# Designing a minibinder for ribosomal protein uS9

The target is the bacterial small ribosomal subunit protein uS9.

Target sequence: MSNVTAVGRRKNATARVILSKGKGQITVNGQAIDRYFDRDVSVMIAMQPLELTETTSQFDIAARCDGGGKSGQAGALRHGIARALNAMDAESYRSALKSAGLLTRDSRMVERKKYGQPGARKRYQFSKR

Starting binder sequence: QEEDYYDEEDDEDYDDEELEELAEIALKLIKKLKRRYYKIISSHKNSPDYPPKARSYYIRIKRYARLYRRLKAKYEERKRKKQQQ

Structure prediction before any mutation:
Amino acid sequence: MSNVTAVGRRKNATARVILSKGKGQITVNGQAIDRYFDRDVSVMIAMQPLELTETTSQFDIAARCDGGGKSGQAGALRHGIARALNAMDAESYRSALKSAGLLTRDSRMVERKKYGQPGARKRYQFSKR
Amino acid sequence: QEEDYYDEEDDEDYDDEELEELAEIALKLIKKLKRRYYKIISSHKNSPDYPPKARSYYIRIKRYARLYRRLKAKYEERKRKKQQQ
Repeated sequence: MSNVTAVGRRKNATARVILSKGKGQITVNGQAIDRYFDRDVSVMIAMQPLELTETTSQFDIAARCDGGGKSGQAGALRHGIARALNAMDAESYRSALKSAGLLTRDSRMVERKKYGQPGARKRYQFSKR
Repeated sequence: QEEDYYDEEDDEDYDDEELEELAEIALKLIKKLKRRYYKIISSHKNSPDYPPKARSYYIRIKRYARLYRRLKAKYEERKRKKQQQ
């Protein structure tokens, strides 16, 4: 029954996350997540680590978000949840979280693949559809 | 039918790269949830009741699909306008 705490950050926003065994209840600043974030994009962003690790109904999360705007707070919350999951059971969760890039602070926008290694040179130039 | 009403203005804050990234996130989640959904459905073939976990997956699939369609449509609209300039 131990709680795990973690902090997530995005730009000027901070999210303090307390993760515990439960049934999937998520609150942010005392409100249900879908009431605190009234944009469905923000809820999707915050829920992403739980969806990737298949734990949306296994844990309760109480989070406190401050700083920045709601968009930045959603990213901070995503980062904090991912770090809490990794701290709770890295063997189970780290691979999915790391491959999606959720365990690192997003200090810059992730460039699209076509700027990648030499194998991603312009010889495969694609028209956008 | 489906609940389509989140504020469309929410999507205007994202640039083209962000819209594409968010749409990709939604699509990947849809694919993962569909795999889980059909796995559960196949393991409960003889049940007279719809498994509660399957309902949860189905609801989330529909939600992310609506979001994906909205984000993709916005991205395609912006791309078309840029090509006209």

Every structure and binding effect described here is computed rather than measured.

## The faces of binder helices 2 and 3

With I25S, L33H and K79W together, is the binder predicted to become less sticky toward the target?

Yes, far less sticky, and the starting design remains the incumbent. Binder Ile25, in helix 2, lies against the target's Met44 and Gln48, while Leu33 only grazes target Glu51 and Lys79 has no lasting partner. The mutant cannot be placed reliably on the target. Trading isoleucine for small, polar serine plausibly strips away hydrophobic packing, but none of these mutations is tested alone.

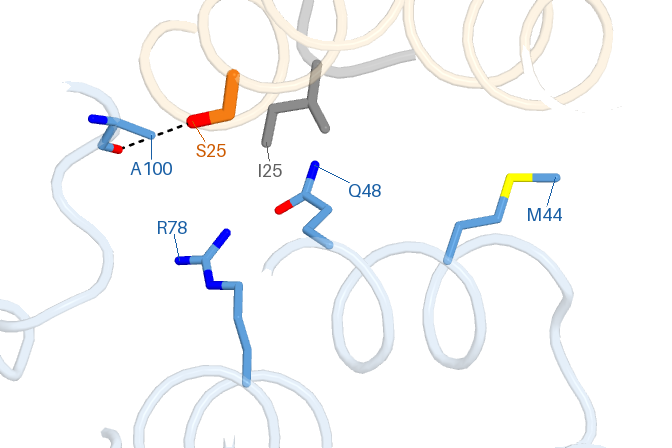
I25S near target Met44, Gln48, Arg78 and Ala100, with the old side chain in gray, the new one in orange and the target's residues in blue. Only one of the repeated predictions is pictured each time, with dashes for its possible hydrogen bonds; the text counts only contacts that most of the models share.

True or false: relative to the incumbent, L67I is predicted to favor binding.

True, and this mutant becomes the incumbent. At binder position 67, in helix 3, leucine and isoleucine both rest against target Asp40, Val41 and Met44, although the binder's placement shifts. Isoleucine is similarly hydrophobic but branches closer to the backbone, which may fit this patch better. The unchanged partners do not themselves explain the gain.

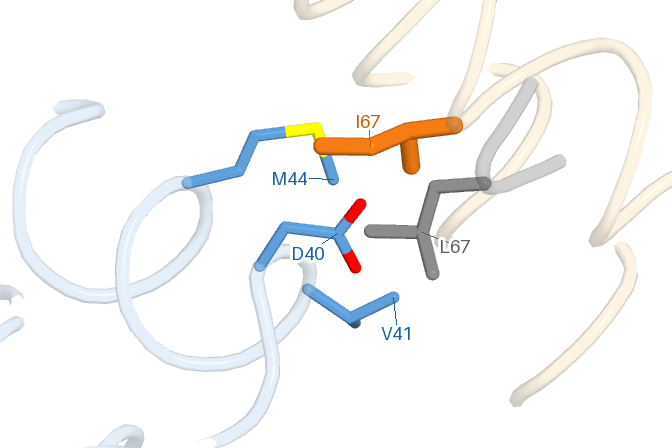
L67I with target Asp40, Val41 and Met44.

## Around the target's Arg39 and Asp40

Is D7Q an upgrade over the incumbent for predicted binding?

No, it is a sideways move. At binder position 7, in helix 1, neither aspartate nor glutamine keeps hold of the target. Removing this negative charge on its own makes little difference, and the mutation is not kept.

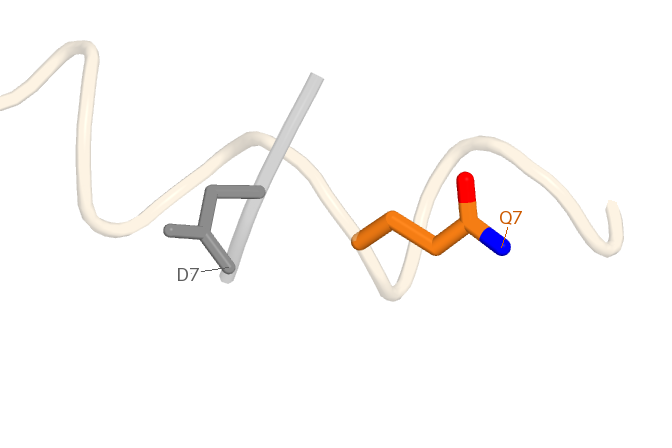
D7Q, with the old binder laid onto the new pose and no target residue close enough to draw.

Does R70F make the binder less sticky in the prediction?

No, it is about equally sticky, so the incumbent stays. Binder Arg70, in helix 3, forms a salt bridge with target Asp40, whereas phenylalanine merely brushes target Arg39 and Val41. As the binder shifts, its Arg63 pairs with target Asp34 and Asp40 and leans on Val43. This neighboring arginine may make up for the lost bridge.

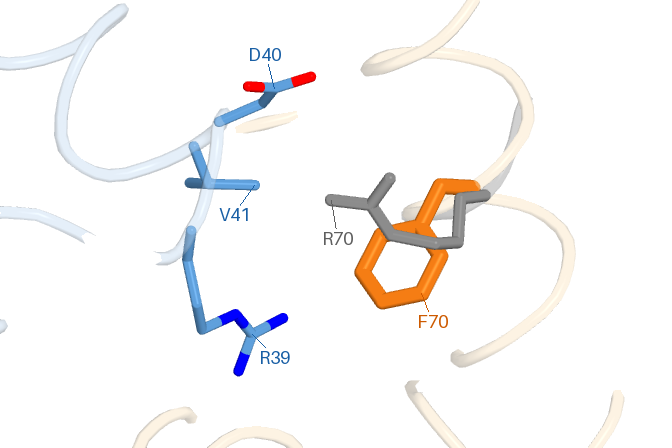
R70F with target Arg39, Asp40 and Val41.

True or false: combining D10Q, D11E and R66Q is expected to favor binding.

False; predicted binding is essentially unaffected, and none is kept. In binder helix 1, Gln10 lies against target Arg39 as Asp10 does, but Glu11 loses the salt bridge that Asp11 makes with that arginine. In helix 3, Gln66 gives up Arg66's faint touch on target Asp40. The pose adjusts, and these contacts appear dispensable in this combination.

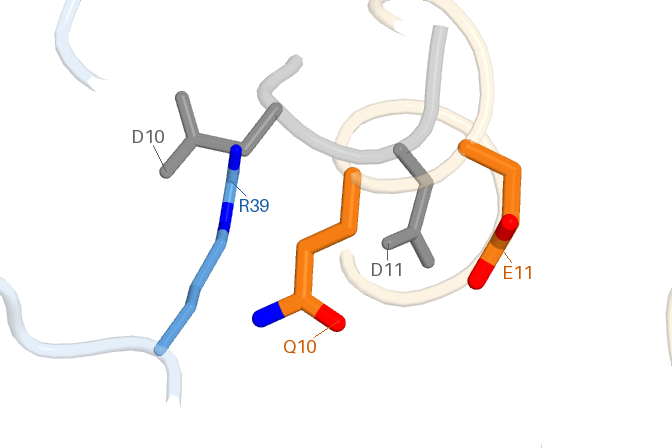
D10Q and D11E with target Arg39, the old binder laid onto the new pose.

## Around the target's Glu51 and Glu54

Is the mutant carrying E8N, R36Y and Y64R a predicted upgrade?

No, it is a large downgrade and is dropped. Binder position 8 stays out of contact. In helix 2, Tyr36 replaces Arg36's salt bridge to target Glu54 with a hydrogen bond, while binder Lys32 picks up a bridge to that glutamate. In helix 3, Tyr64 packs against target Met44 and Glu51 and hydrogen-bonds to the latter; Arg64 still meets Met44 but forms a salt bridge with Glu51. The binder moves, and its Arg60 stops packing against Glu51. This mutant cannot show which mutation does the damage.

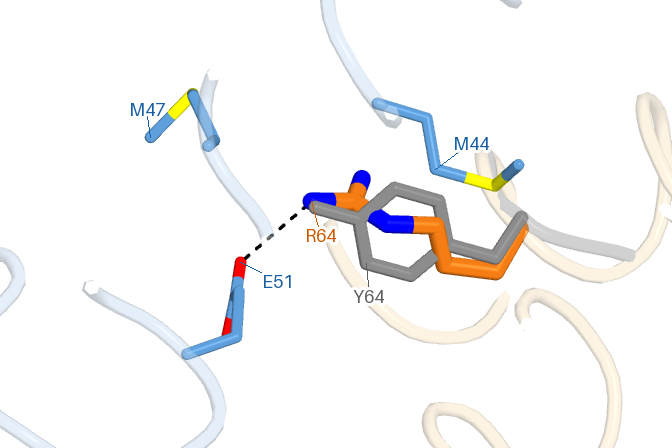
Y64R in the triple mutant, with target Met44, Met47 and Glu51.

With Y64R alone, does the modelled binder become less sticky?

Yes, far less sticky, so binder Tyr64 stays. Arginine again touches target Met44 and bridges to Glu51 in a shifted pose, but it does not pack against Glu51 as tyrosine does. A flat ring tipped with a hydroxyl can serve both a greasy methionine and a carboxylate, and a flexible, charged chain is probably a poor substitute. This mutation alone could account for the triple mutant's decline.

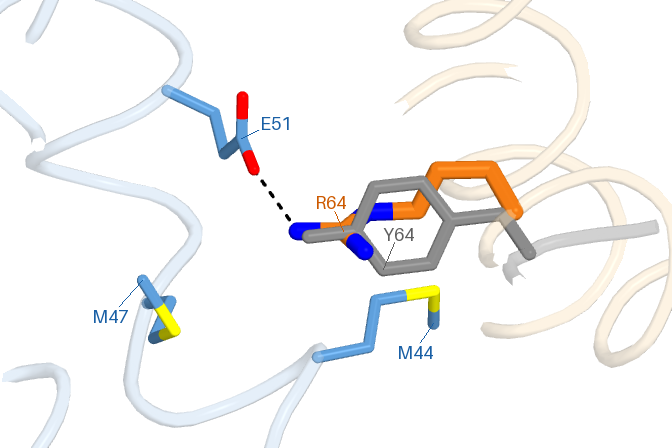
Y64R with target Met44, Met47 and Glu51.

## The rim and the patch around target Val41

True or false: relative to the incumbent, E21A would favor predicted binding.

False; it is about unchanged, and the mutation is set aside. Binder Glu21, in helix 2, forms a salt bridge with target Arg108 that alanine cannot make. The pose shifts and binder Leu22 meets target Met109. Either this packing compensates or the bridge contributes little to begin with.

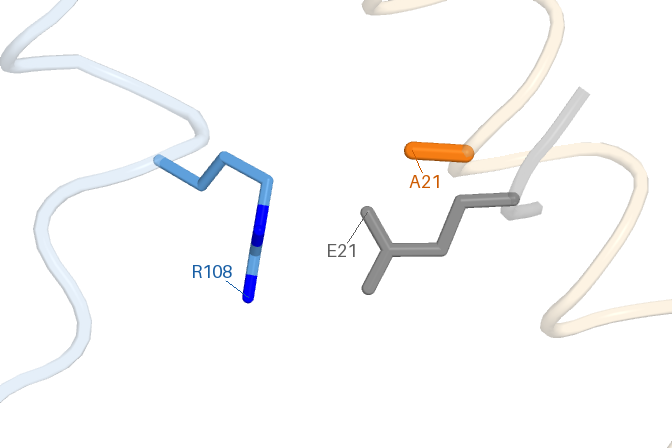
E21A with target Arg108.

Do Y6R, D7Q and K28H together upgrade predicted binding?

Yes, they are an upgrade, and all three join L67I in the new incumbent. Binder position 6 has no stable contact as tyrosine or arginine, and His28 in helix 2 skims target Leu52, where Lys28 has no partner. Gln7, unlike Asp7, hydrogen-bonds to the backbone of target Asp38 and Asp40 and packs against Asp40. In the shifted pose, binder Asp13 also bridges to target Arg39.

A neutral amide can donate hydrogen bonds near acidic residues that would repel aspartate. Yet D7Q alone makes no such contacts and brings no gain, so the credit belongs to the combination.

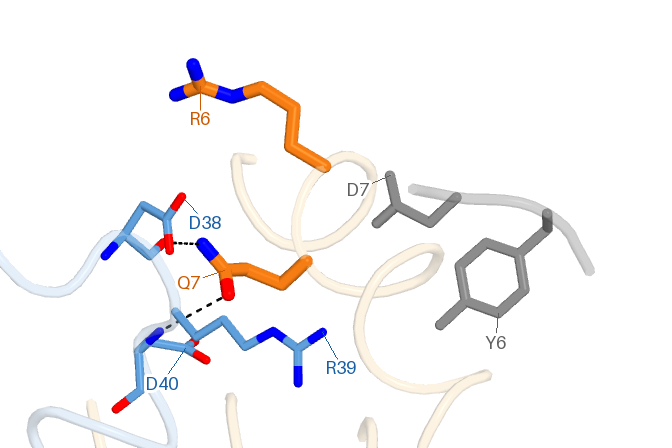
D7Q and Y6R with target Asp38, Arg39 and Asp40, the old binder laid onto the new pose.

Is R63F predicted to leave the binder less sticky?

No, about equally sticky, and the incumbent holds. Binder Arg63, in helix 3, has no steady partner in this design, while phenylalanine settles against target Asp40 and Val43. With the accompanying shift, binder Tyr14 reaches target Ser71, Glu18 bridges to target Arg10, and Leu22 meets target Met44. The added contacts do not explain the flat result, though burying a charged aspartate under a ring may carry a cost.

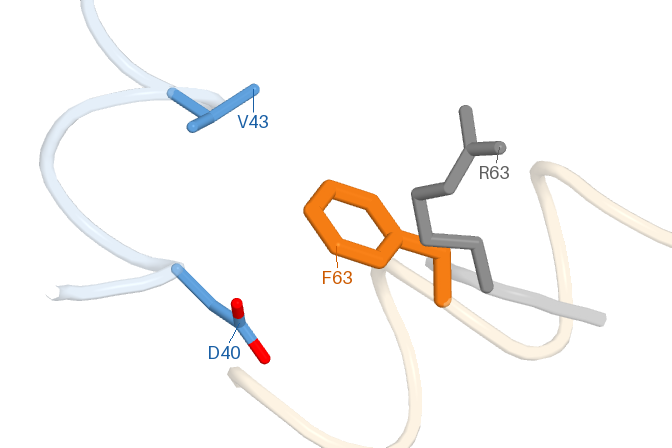
R63F with target Asp40 and Val43.

True or false: Q7N, R60G and I67Q together are predicted to favor binding.

False; they strongly disfavor it and are discarded. No dependable bound arrangement emerges. Asparagine shortens the side chain that reaches the target's backbone from binder position 7. Glycine removes binder Arg60's packing and salt bridge with target Glu51, and may loosen helix 3. Glutamine puts a polar group where binder Ile67 meets target Val41 and Met44. Any of these could contribute.

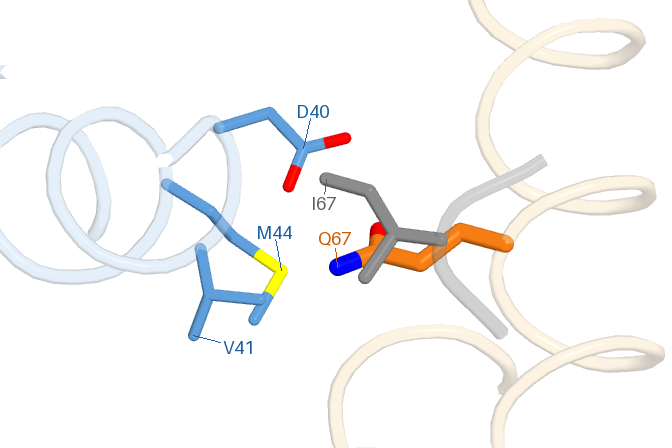
I67Q with target Asp40, Val41 and Met44, the mutant laid onto the earlier design's pose.

## The Glu51 patch and its surroundings

Is the combination of L33F, R60Y and R70V an upgrade in the prediction?

No, it is a steep downgrade, and the incumbent is unchanged. Binder Phe33 grazes target Glu51 just as leucine does, but Tyr60 and Val70 make no lasting contact, forfeiting the arginines' bridges to target Glu51 and Asp40. As the binder shifts, its Asp13, Leu29 and Lys32 lose their respective contacts with target Arg39, Glu51 and Leu52.

New contacts from binder Tyr14 to target Ser71, Glu18 to target Arg10, and Arg66 to target Asp40 do not rescue it. Since R70F is tolerated earlier, losing Arg60 is a reasonable suspect, though it is not isolated here.

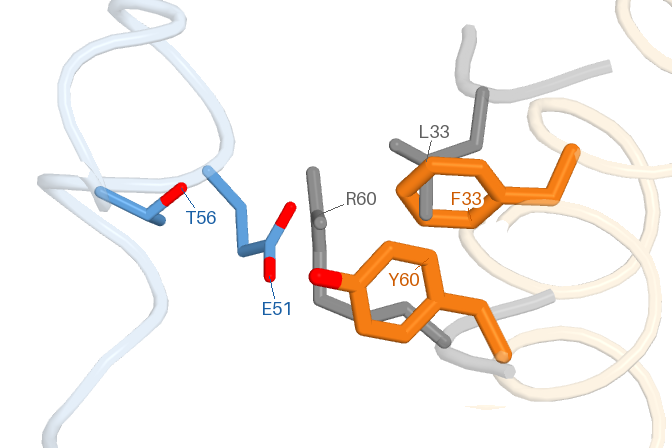
R60Y and L33F with target Glu51 and Thr56.

With E20K, is the binder expected to become less sticky?

No, about equally sticky, and the mutation is not adopted. Binder position 20, in helix 2, holds no steady contact with either charge. The pose moves a little or a lot without changing that, which suggests the site has little say in binding.

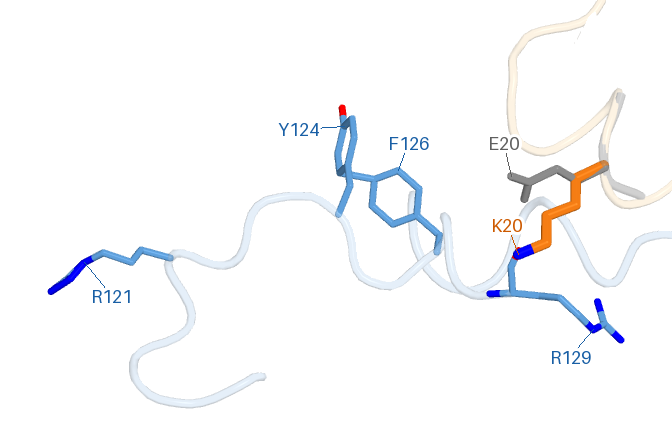
E20K with target Arg121, Tyr124, Phe126 and Arg129.

True or false: relative to the incumbent, D11K, I25V and L29M would favor modelled binding.

False; they disfavor it heavily, and none is carried forward. Binder position 11 trades a glancing contact with target Val41 for one with Arg39. Val25 keeps isoleucine's partners, target Met44 and Gln48, and adds Ile45. Met29 extends leucine's contact with target Glu51 to Met44 and Gln48. In the shifted pose, binder Glu12 takes over from Asp13 in bridging to target Arg39, and binder Glu21 packs against target Arg108.

The contacts do not account for so large a loss. Lysine may be repelled by target Arg39, or the smaller valine may pack more loosely.

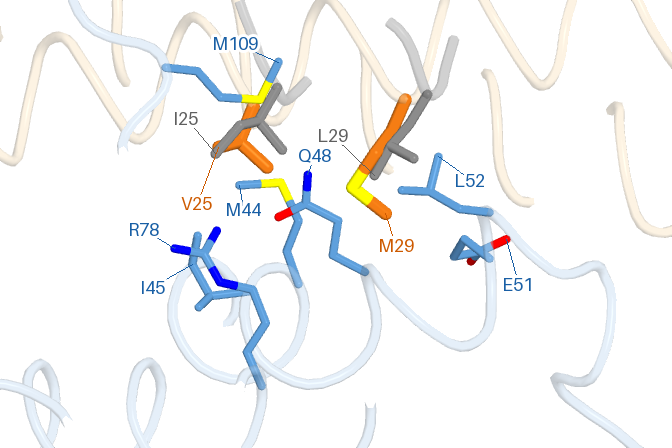
I25V and L29M with target Met44, Ile45, Gln48, Glu51, Leu52, Arg78 and Met109.

## The binder's first loop and the flanks of helices 2 and 3

Is Y14F a predicted upgrade over the incumbent?

No, it is a sideways move, so tyrosine stays. Binder Tyr14, in the loop after helix 1, only skims target Arg39 and Val41. Phenylalanine lacks the hydroxyl and packs more closely against both as the pose adjusts, but the closer contact brings no evident benefit.

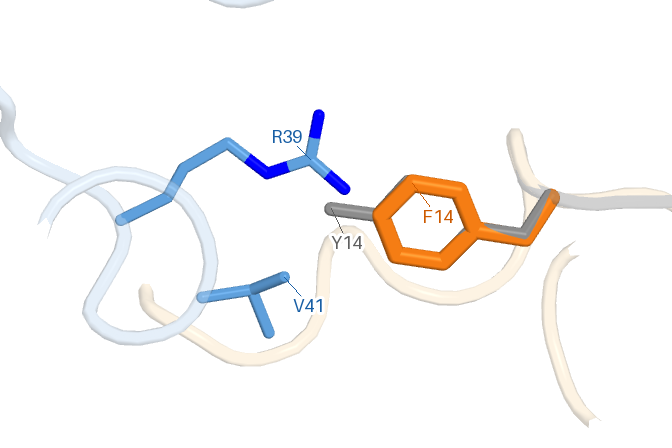
Y14F with target Arg39 and Val41.

Does E24S make the binder less sticky in the model?

No, it is about as sticky as the incumbent, which remains in place. Binder Glu24, in helix 2, bridges to target Arg123, while the short, neutral serine has no partner in the shifted pose. Arg123 lies in a loop near the target's end, where flexibility and exposure to water may make a salt bridge worth little.

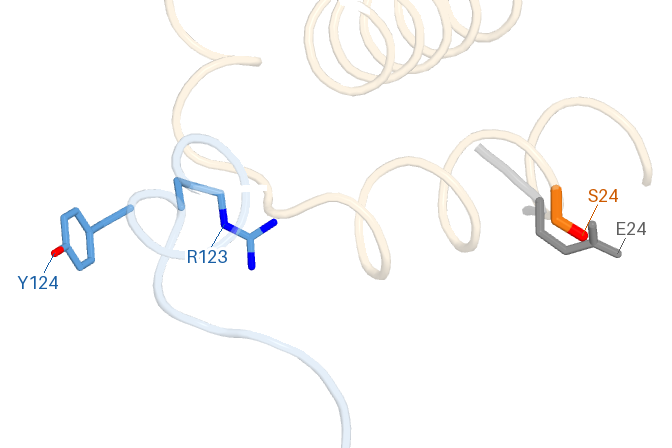
E24S with target Arg123 and Tyr124.

True or false: R36Q is predicted to favor binding.

False; binding is predicted to be much the same, and arginine is retained. Binder Gln36 still lies against target Glu54, with a hydrogen bond replacing the salt bridge. The binder shifts, and its Leu33 packs against target Glu51. A long polar side chain seems sufficient here, even without a charge.

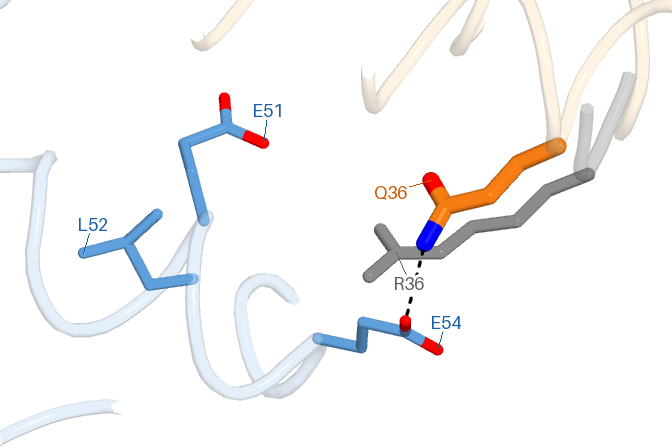
R36Q with target Glu51, Leu52 and Glu54.

Are E20Q, L29M and K72N together an upgrade for computed binding?

No, they amount to a sideways move and are not kept. Binder position 20 remains out of contact, and Asn72 in helix 3 loses lysine's packing against target Phe126. In the altered pose, binder Met29 again reaches target Met44 and Gln48 as well as Glu51. Methionine is tolerated in this company, which points toward D11K, I25V or the particular combination as the source of the earlier loss.

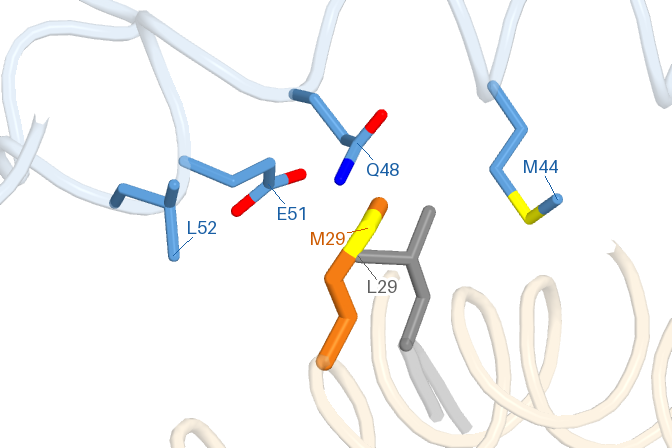
L29M with target Met44, Gln48, Glu51 and Leu52.

With R60S, is the binder predicted to become less sticky?

Yes, less sticky, so the incumbent keeps its arginine. Binder Arg60 both packs against target Glu51 and pairs with its charge, whereas serine scarcely reaches it. The shifted binder gains packing from Leu29 to target Met44 and a hydrogen bond from Arg36 to the backbone of target Leu52, but these fall short. Length and positive charge probably both help, consistent with the declines of the mutants containing glycine or tyrosine here.

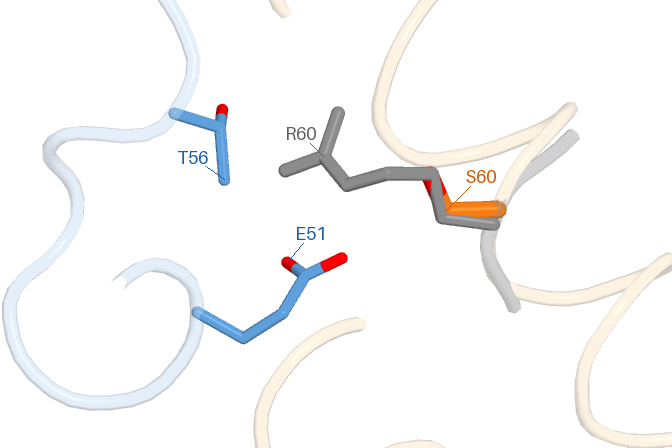
R60S with target Glu51 and Thr56.

## The whole interface

The best design carries Y6R, D7Q, K28H and L67I. It is predicted to bind far better than the starting design, with a confidently modelled interface.

Final binder sequence: QEEDYRQEEDDEDYDDEELEELAEIALHLIKKLKRRYYKIISSHKNSPDYPPKARSYYIRIKRYARIYRRLKAKYEERKRKKQQQ

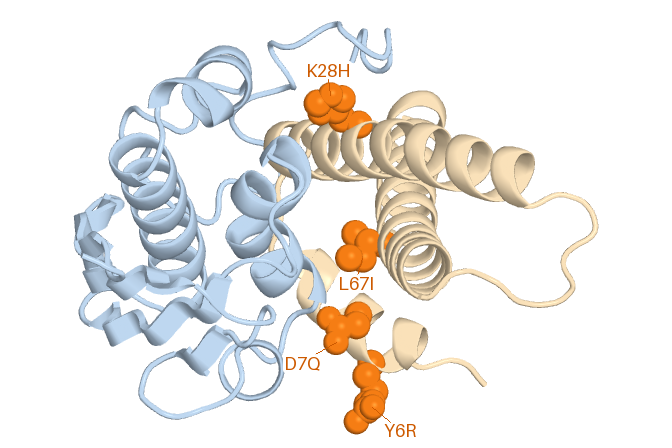
The whole final complex, with the target in pale blue, the binder in pale orange and the side chains that differ from the start as orange spheres.

The predictions favor a hydrophobic face against the target's Val41, Met44 and Ile45, supplied by binder Leu22, Ile25, Ala26, Ile67 and Leu71. Isoleucine is preferred to leucine at position 67. Smaller residues at 25 and glutamine at 67 appear only in combinations that fare much worse, so they warrant caution without being individually to blame.

At target Glu51, the predictions favor tyrosine at binder position 64, for its ring and hydroxyl, and a long, positive arginine at 60. Arginine at 64 and serine at 60 are the clearest substitutions to avoid. Near target Asp38 and Asp40, they favor a hydrogen-bonding glutamine at binder position 7 when it comes with Arg6 and His28.

The rim is more forgiving. Binder position 36 accepts arginine or glutamine against target Glu54, and the salt bridges from binder positions 21, 24 and 70 can each be given up at little predicted cost. Extra aromatic packing at 14 or 63 brings no clear gain. Above all, the predictions favor preserving the hydrophobic face and the side chains that hold target Glu51.